# Designing a minibinder against a Gordonia DUF4254 protein

The target, a DUF4254 domain-containing protein from Gordonia: MSSSAPPGPRDLNGRVVEQGRLARLRSRLRPRAGAGPLTLDERVEVVARSDDDAIASSVALDASSWRAADEVILRHVVEVPPDRRAAAAAVAALDGYESVDDERWGPRPAPRDDRLVVLVLARVQLLDAMHLSQERSRMASLGSRHGGFAREWAVLQRPPL

The starting binder: MKIKLKIEIINGFAYVYLYNGKDYYYFKISGDSIITTEDKSEAELFEIEFARLTARYYYKLFGPKLAKEYNLELVE

Folding the sequences together gives this model.
């Protein structure tokens, strides 16, 4: 049977956390004044970023304004040959990543390599240093397997209240 | 039998694998899990911090039992 409830918040691996019956009821009864689960089309700001493959995830997050208790949008910029873009996006989608083609987060970066195109991949999740490292690894492999490379990552969150 | 759990750093990333003196079993991220593959083209390119955490985690998971049975060695 399919669920009729809207998706709940997402965990450290980007999976929707199934809520118990009481938690779902409490959610439906709350006023709509506060923020619900984060979505990819919300107003957000970059709280951490790097294009340096050598920086440790823990170092980058510790130096940032990232708030661990709140969901993030984890965004990757990957460069691949034009004829491999669709396949790379399809593989990323198996792990819950969406390809974002618009300029919701500012102008699209020009490719660093003239022979490649930019693929922007994003998903909502909770985050810690270990899972950032896991996803950086996944994207490095994705880029390499498709004739390209993972260029940079960014962590985006709602502006603080 | 001697089994090595090794990290091999290449161009700012790393492979993590088991080596038994003959065969290589590379670590791969599959969804939320680590699995192994003998096909190096499917091997994960690990961010270096994650490679170390992963190798240390699996060494500790198997170390007491496997160290006695297979002389398991962690090579970072």
């Amino acid at each position: 049977m399919s669920s009729s409830a809207p998706p709940g918040p997402r965990d450290l691996n980007g999976r929707v956390v199934e809520q118990g019956r009481l938690a779902r009821l409490r959610s439906r009864l709350r006023p709509r004044a506060g923020a619900g689960p984060l979505t990819l089309d919300e107003r957000v700001e970059v709280v951490a970023r790097s294009d340096d493959d050598a920086i440790a995830s823990s170092v980058a997050l510790d130096a940032s304004s990232w708030r661990a208790a709140d969901e993030v949008i984890l965004r990757h910029v990957v460069e691949v040959p034009p004829d491999r873009r669709a396949a790379a996006a399809a593989v990323a989608a198996l792990d819950g990543y969406e390809s974002v083609d618009d300029e919701r987060w500012g102008p699209r970066p020009a490719p660093r390599d003239d022979r490649l195109v930019v693929l922007v991949l994003a998903r909502v999740q909770l985050l810690d240093a270990m899972h950032l490292s896991q996803e950086r690894s996944r994207m490095a492999s994705l880029g390499s397997r498709h004739g390209g490379f993972a260029r940079e990552w960014a962590v985006l969150q709602r502006p603080p209240l | 039998m001697k089994i090595k759990l090794k990290i091999e750093i290449i161009n700012g990333f790393a492979y993590v694998y088991l080596y038994n003196g003959k065969d290589y079993y590379y670590f791969k991220i599959s969804g939320d899990s680590i699995i192994t593959t003998e096909d190096k083209s499917e091997a994960e390119l690990f961010e270096i911090e994650f490679a170390r955490l992963t190798a240390r985690y699996y060494y500790k998971l198997f170390g007491p039992k496997l160290a006695k049975e297979y002389n398991l060695e962690l090579v970072e």

All structures here are predicted, and each verdict on binding comes from scoring their interfaces rather than from measurement.

## Binder positions 47 and 49

Q: What happens with p.Glu47Val, in a binder loop?

A: The modelled interface improves greatly, and this variant becomes the best design so far. Valine gives up glutamate's salt bridge to target Arg136 and hydrogen bond to Ser133, but still packs against Arg136 and bonds through the backbone to Ser137. Binder Glu49 also trades its bonds to target Ser58 for packing on Ala56. A small nonpolar group may suit the hydrocarbon stem of Arg136 better than a charge does.

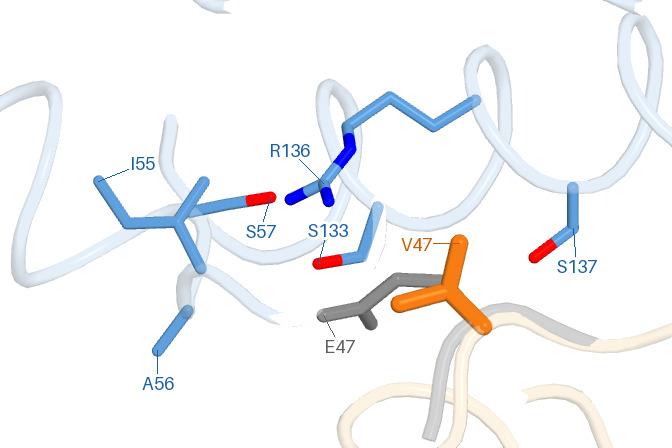
p.Glu47Val near target Ser133, Arg136 and Ser137, with the old side chain gray, the new one orange and target residues blue. Throughout, dashed lines are the polar contacts of just the one model drawn; the discussion ignores those that don't recur across predictions.

Q: How does p.Glu49Trp fare, in the binder's first helix?

A: It is far inferior by the score. Glutamate rests against target Ala56 and hydrogen-bonds to Ser133 and the Ser57 backbone, whereas tryptophan only leans on Ser133. This polar patch seems to need a hydrogen-bond acceptor, which the bulky ring cannot supply.

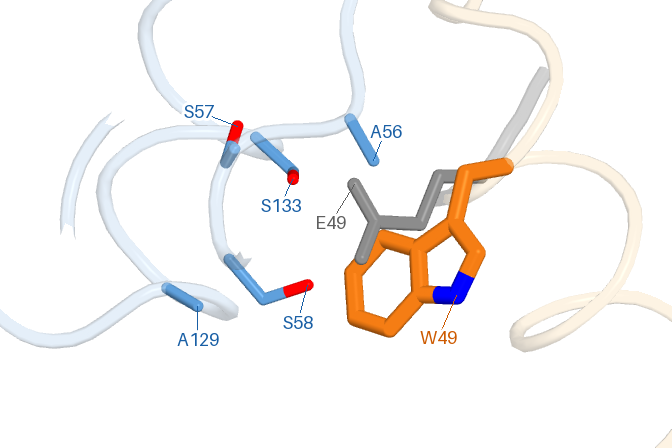
p.Glu49Trp near target Ala56, Ser57 and Ser133.

## The loop before the first helix, and position 50

Q: What does p.Glu44Tyr do in the binder loop?

A: The modelled interface deteriorates sharply. Tyrosine lies against target Arg138 and Ser141, but glutamate's hydrogen bond to Ser141 and salt bridge to Arg145 disappear. Ring packing apparently cannot replace an acid here.

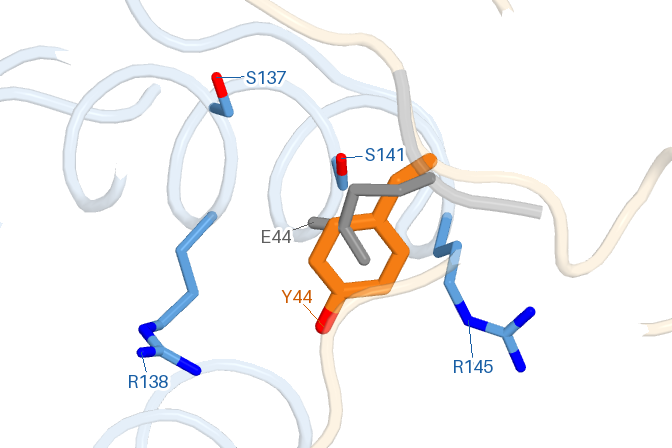
p.Glu44Tyr near target Arg138, Ser141 and Arg145.

Q: What follows from p.Phe50Ala, in the first helix?

A: The variant is much inferior by the score. Phenylalanine spreads across target Met130, Ser133 and Gln134, while alanine reaches only Ser133. A methyl group probably buries too little of this helical surface.

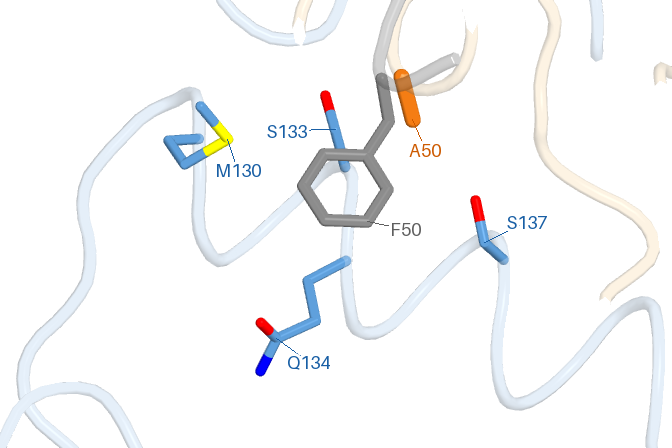
p.Phe50Ala near target Met130, Ser133 and Gln134.

Q: Back in the loop, what about p.Glu42Ser?

A: The modelled interface deteriorates. Both residues make the same backbone hydrogen bond to target Arg145, so the contacts do not explain why. Losing a negative charge near that arginine is one possibility.

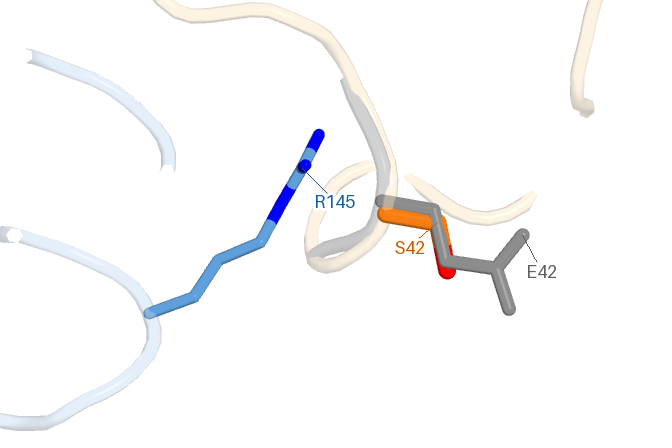
p.Glu42Ser beside target Arg145.

Q: How does the binder respond to p.Val47Thr?

A: By the score, it is far inferior. Threonine resembles valine in shape and keeps the backbone bond to target Ser137, but packs on that serine instead of Arg136. Binder Glu44 also loses its salt bridge to target Arg145, and binder Leu45 its backbone bond to Ser141. Swapping a methyl for a hydroxyl seems to shift the loop.

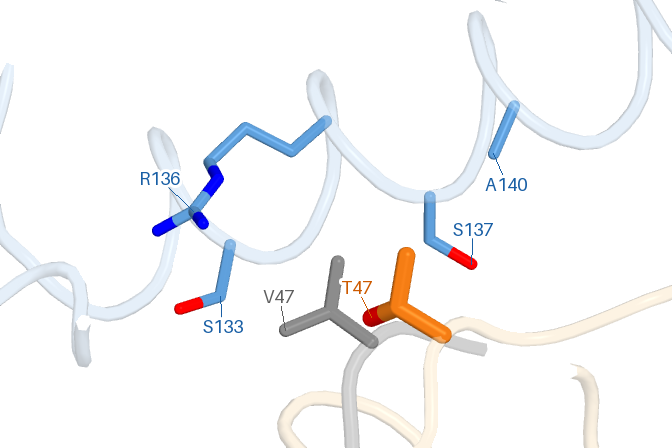
p.Val47Thr near target Ser133, Arg136 and Ser137.

## Position 12 and other sites around the binder

Q: What does p.Gly12Asn bring to the loop before the binder's second strand?

A: The modelled interface improves, making this the best design so far, with Val47 and Asn12 both carried forward. Glycine has no steady contact, whereas asparagine packs against Asp53 and Ala54 in a target loop. Binder Glu44 also gains packing on target Ser141. The added side chain plausibly extends the contact surface.

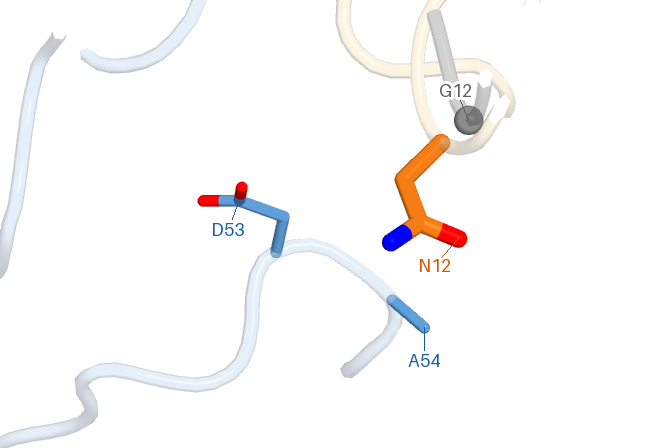
p.Gly12Asn beside target Asp53 and Ala54.

Q: What is the effect of p.Lys40Leu, in a binder loop?

A: The modelled interface deteriorates markedly, although neither residue steadily touches the target. Binder Leu45 and Val47 gain some packing, but binder Gly31 loses its backbone bond to target Arg138, and binder Asp32 its packing on Asn13. The effect is presumably indirect, perhaps through loop shape.

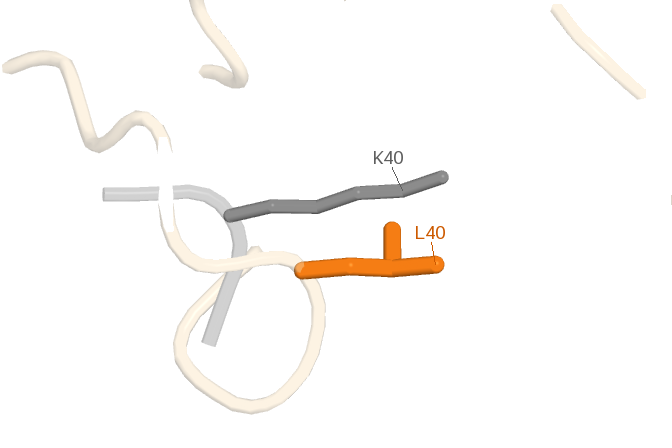
p.Lys40Leu, with no target residue close enough to be drawn.

Q: What comes of reversing a binder charge with p.Glu49Lys?

A: The variant is far inferior by the score, and its placement on the target becomes uncertain. Lysine cannot accept hydrogen bonds as glutamate does at target Ser57 and Ser133, and nearby Arg136 may repel it. Like tryptophan, it points to a need for an acceptor.

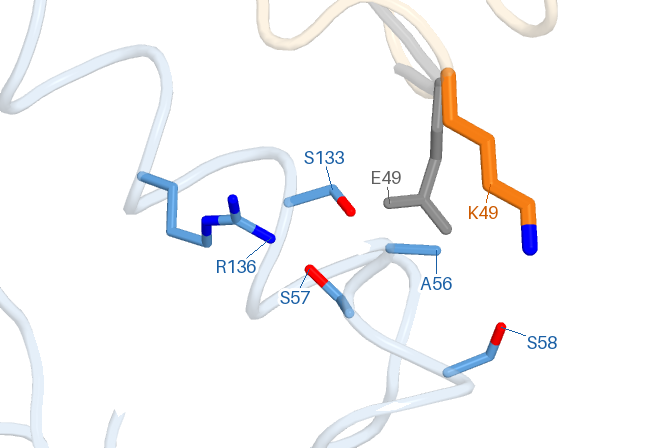
p.Glu49Lys overlaid on the earlier design's pose, near target Ala56, Ser57, Ser133 and Arg136.

Q: What happens when p.Asn12Gln lengthens the binder's amide side chain?

A: The modelled interface is essentially unchanged, and Asn12 stays. Glutamine still meets target Asp53 but not Ala54, and binder Glu44 no longer packs on target Ser141. Either amide appears to serve.

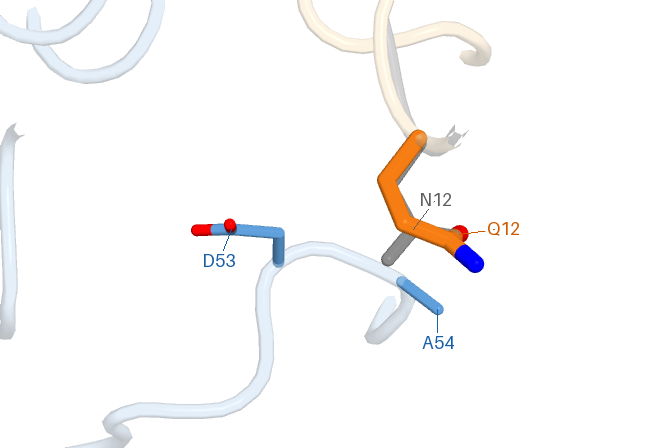
p.Asn12Gln beside target Asp53 and Ala54.

## Binder loops facing the target helix around Ser137

Q: How does p.Leu45Tyr turn out?

A: The modelled interface deteriorates severely, with no reliable binding arrangement predicted. Leucine's one steady contact is a backbone hydrogen bond to target Ser141. Its side chain may help seat the loop against the helix in a way that tyrosine's does not.

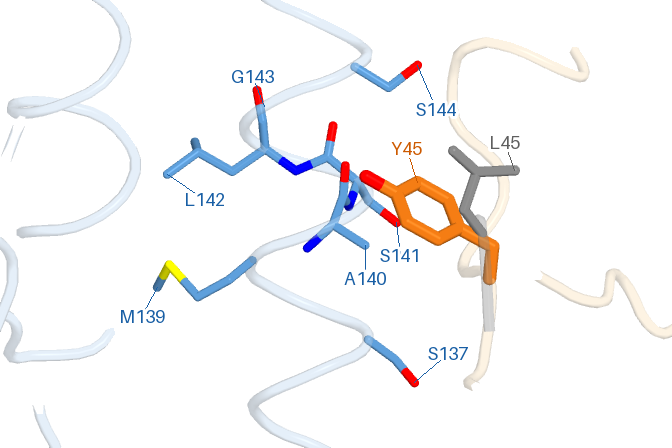
p.Leu45Tyr overlaid on the earlier design's pose, near target Ala140, Ser141 and Ser144.

Q: Next door, what does p.Phe46Tyr do?

A: It proves much inferior by the score. Either ring only grazes target Ser137, so direct contact explains little. As with p.Lys40Leu, binder Gly31 loses its bond to target Arg138 and binder Asp32 its packing on Asn13, suggesting that the added hydroxyl disturbs the binder's own arrangement.

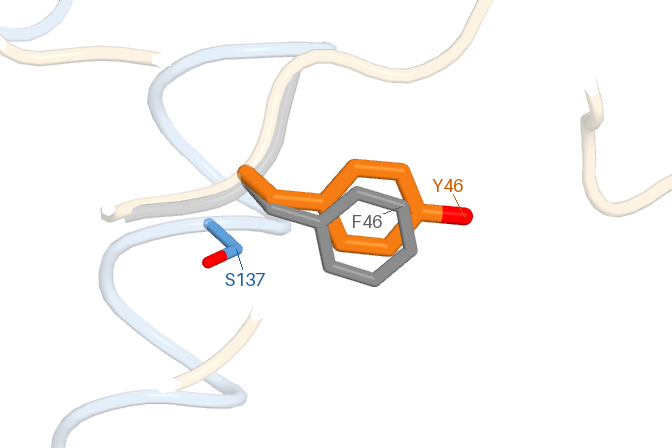
p.Phe46Tyr beside target Ser137.

Q: What about a smaller side chain, with p.Leu45Thr?

A: The modelled interface deteriorates steeply, and the binder cannot be placed with confidence. Excess bulk cannot be the cause this time. Threonine is polar and branches next to the backbone, which might unsettle the bond that leucine makes to target Ser141.

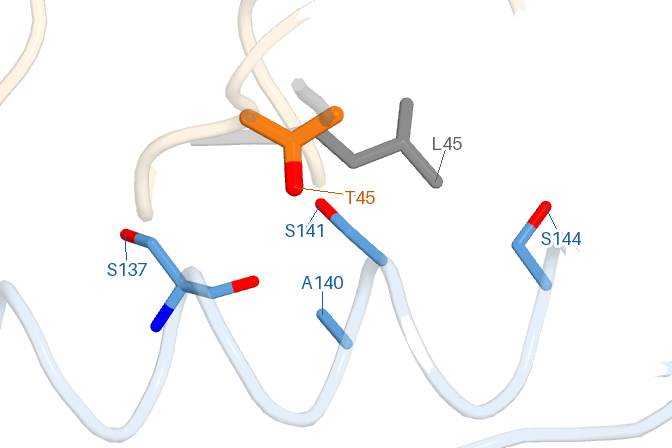
p.Leu45Thr overlaid on the earlier design's pose, near target Ser137, Ala140 and Ser141.

Q: In another binder loop, how does p.Gly31Phe fare?

A: The variant is far inferior by the score and has no dependable predicted position. Glycine comes close enough to hydrogen-bond through its backbone to target Arg138. A large ring probably crowds that approach or restricts the loop's shape.

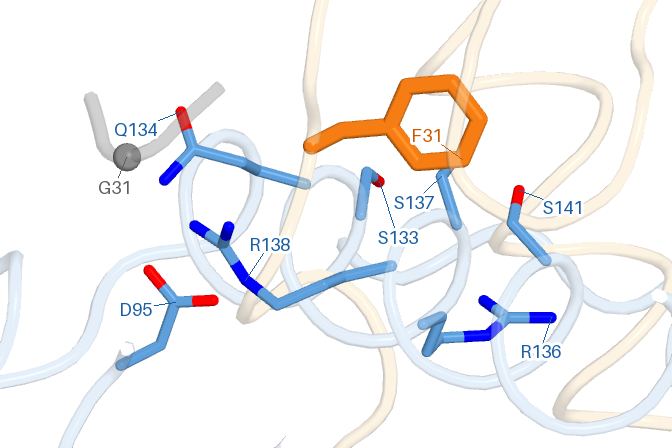
p.Gly31Phe overlaid on the earlier design's pose, near target Gln134, Ser137 and Arg138.

## Binder positions 44 to 50

Q: What results from p.Phe50Met?

A: The modelled interface holds about level, and Phe50 is retained. Methionine packs on target Ser133 and Gln134, though it misses Met130. Taken with the alanine variant, this suggests that nonpolar bulk matters more than an aromatic ring.

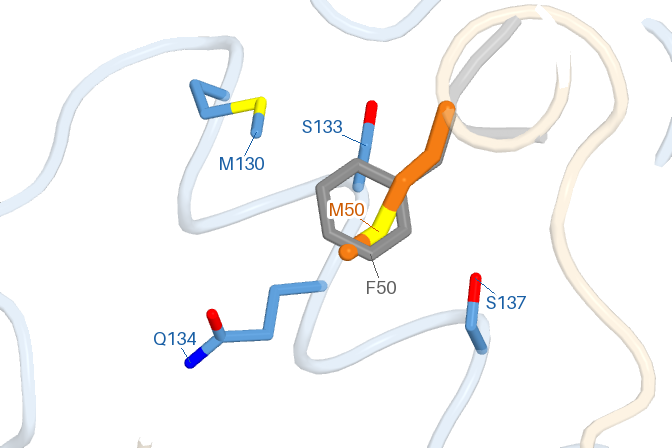
p.Phe50Met near target Met130, Ser133 and Gln134.

Q: And a short acid, with p.Val47Asp?

A: The modelled interface deteriorates substantially. Aspartate forms a salt bridge with target Arg136, touches Ser133 and keeps the backbone bond to Ser137. However, valine's packing on Arg136 goes, as does binder Glu49's on target Ala56. Valine outranks glutamate, threonine and aspartate, so nonpolar contact appears to count for more here than a salt bridge.

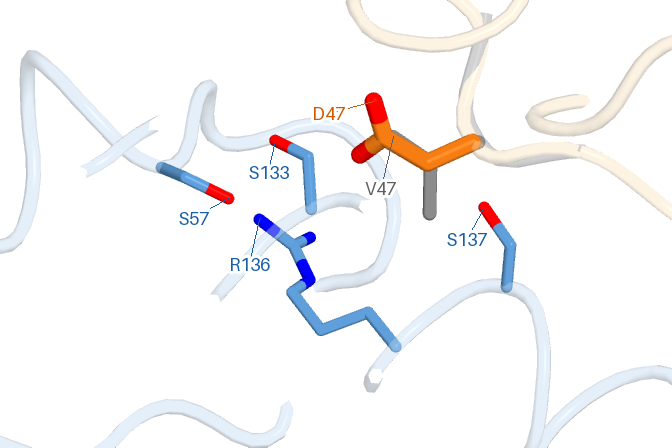
p.Val47Asp near target Ser133, Arg136 and Ser137.

Q: Where does p.Leu45Phe leave the design?

A: It is far inferior by the score, and the prediction cannot settle where the binder sits. Phenylalanine is nonpolar like leucine, so that property alone is not enough. Together with tyrosine and threonine, it suggests that leucine's particular size and shape support the backbone bond to target Ser141.

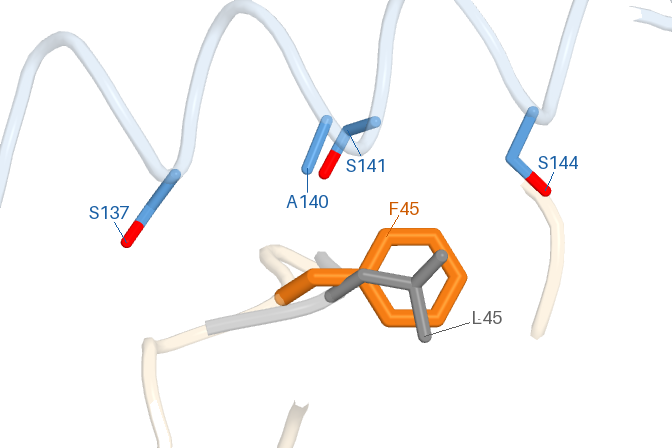
p.Leu45Phe overlaid on the earlier design's pose, near target Ser137, Ala140 and Ser141.

Q: What does shortening a binder acid with p.Glu44Asp do?

A: The variant is comparable by the score, so Glu44 remains. Aspartate preserves the hydrogen bond and packing with target Ser141 and the salt bridge to Arg145. Given the tyrosine result, the acidic group seems to matter more than its reach.

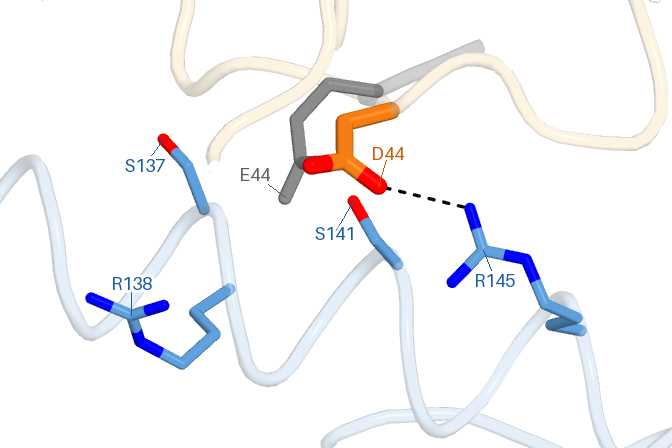
p.Glu44Asp near target Ser141 and Arg145.

## The design and its target

The best design overall carries p.Gly12Asn and p.Glu47Val. It is far superior to the start by the score, and its interface is predicted with confidence.

Its sequence: MKIKLKIEIINNFAYVYLYNGKDYYYFKISGDSIITTEDKSEAELFVIEFARLTARYYYKLFGPKLAKEYNLELVE

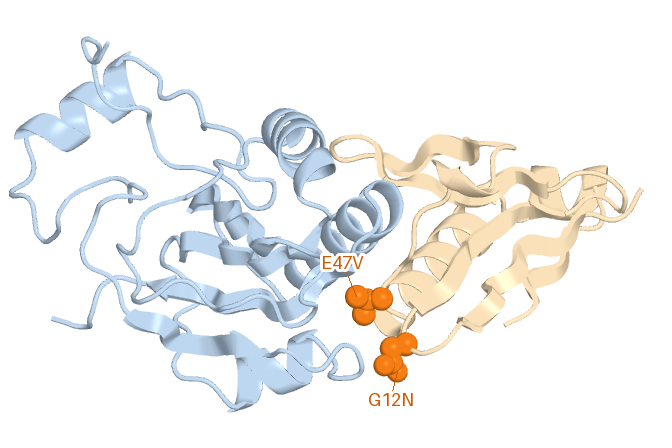
The whole final complex, with the target pale blue, the binder pale orange and the side chains that differ from the start as orange spheres.

The predictions favor a binder whose loop lies along the target helix, making backbone hydrogen bonds from positions 42, 45 and 47 to target Arg145, Ser141 and Ser137. They favor glutamate at 42, either acid at 44, leucine at 45 and a small nonpolar valine at 47. In the binder's first helix, they favor glutamate at 49 for target Ser57 and Ser133, and phenylalanine or methionine at 50 to cover Ser133 and Gln134.

Elsewhere, they favor an amide at binder position 12 against target Asp53, and glycine at 31 beside Arg138. Binder Phe13 packs on target Asp53 and Ala140, and binder Asp32 pairs with target Arg15, though neither is varied here.

The predictions argue against the rings tried at binder positions 31, 44, 45 and 49, threonine at 45, polar or acidic groups at 47, a positive charge at 49, and shrinking 42 to serine or 50 to alanine. They also favor keeping binder Lys40 and Phe46, which seem to support the interface while making little or no contact themselves.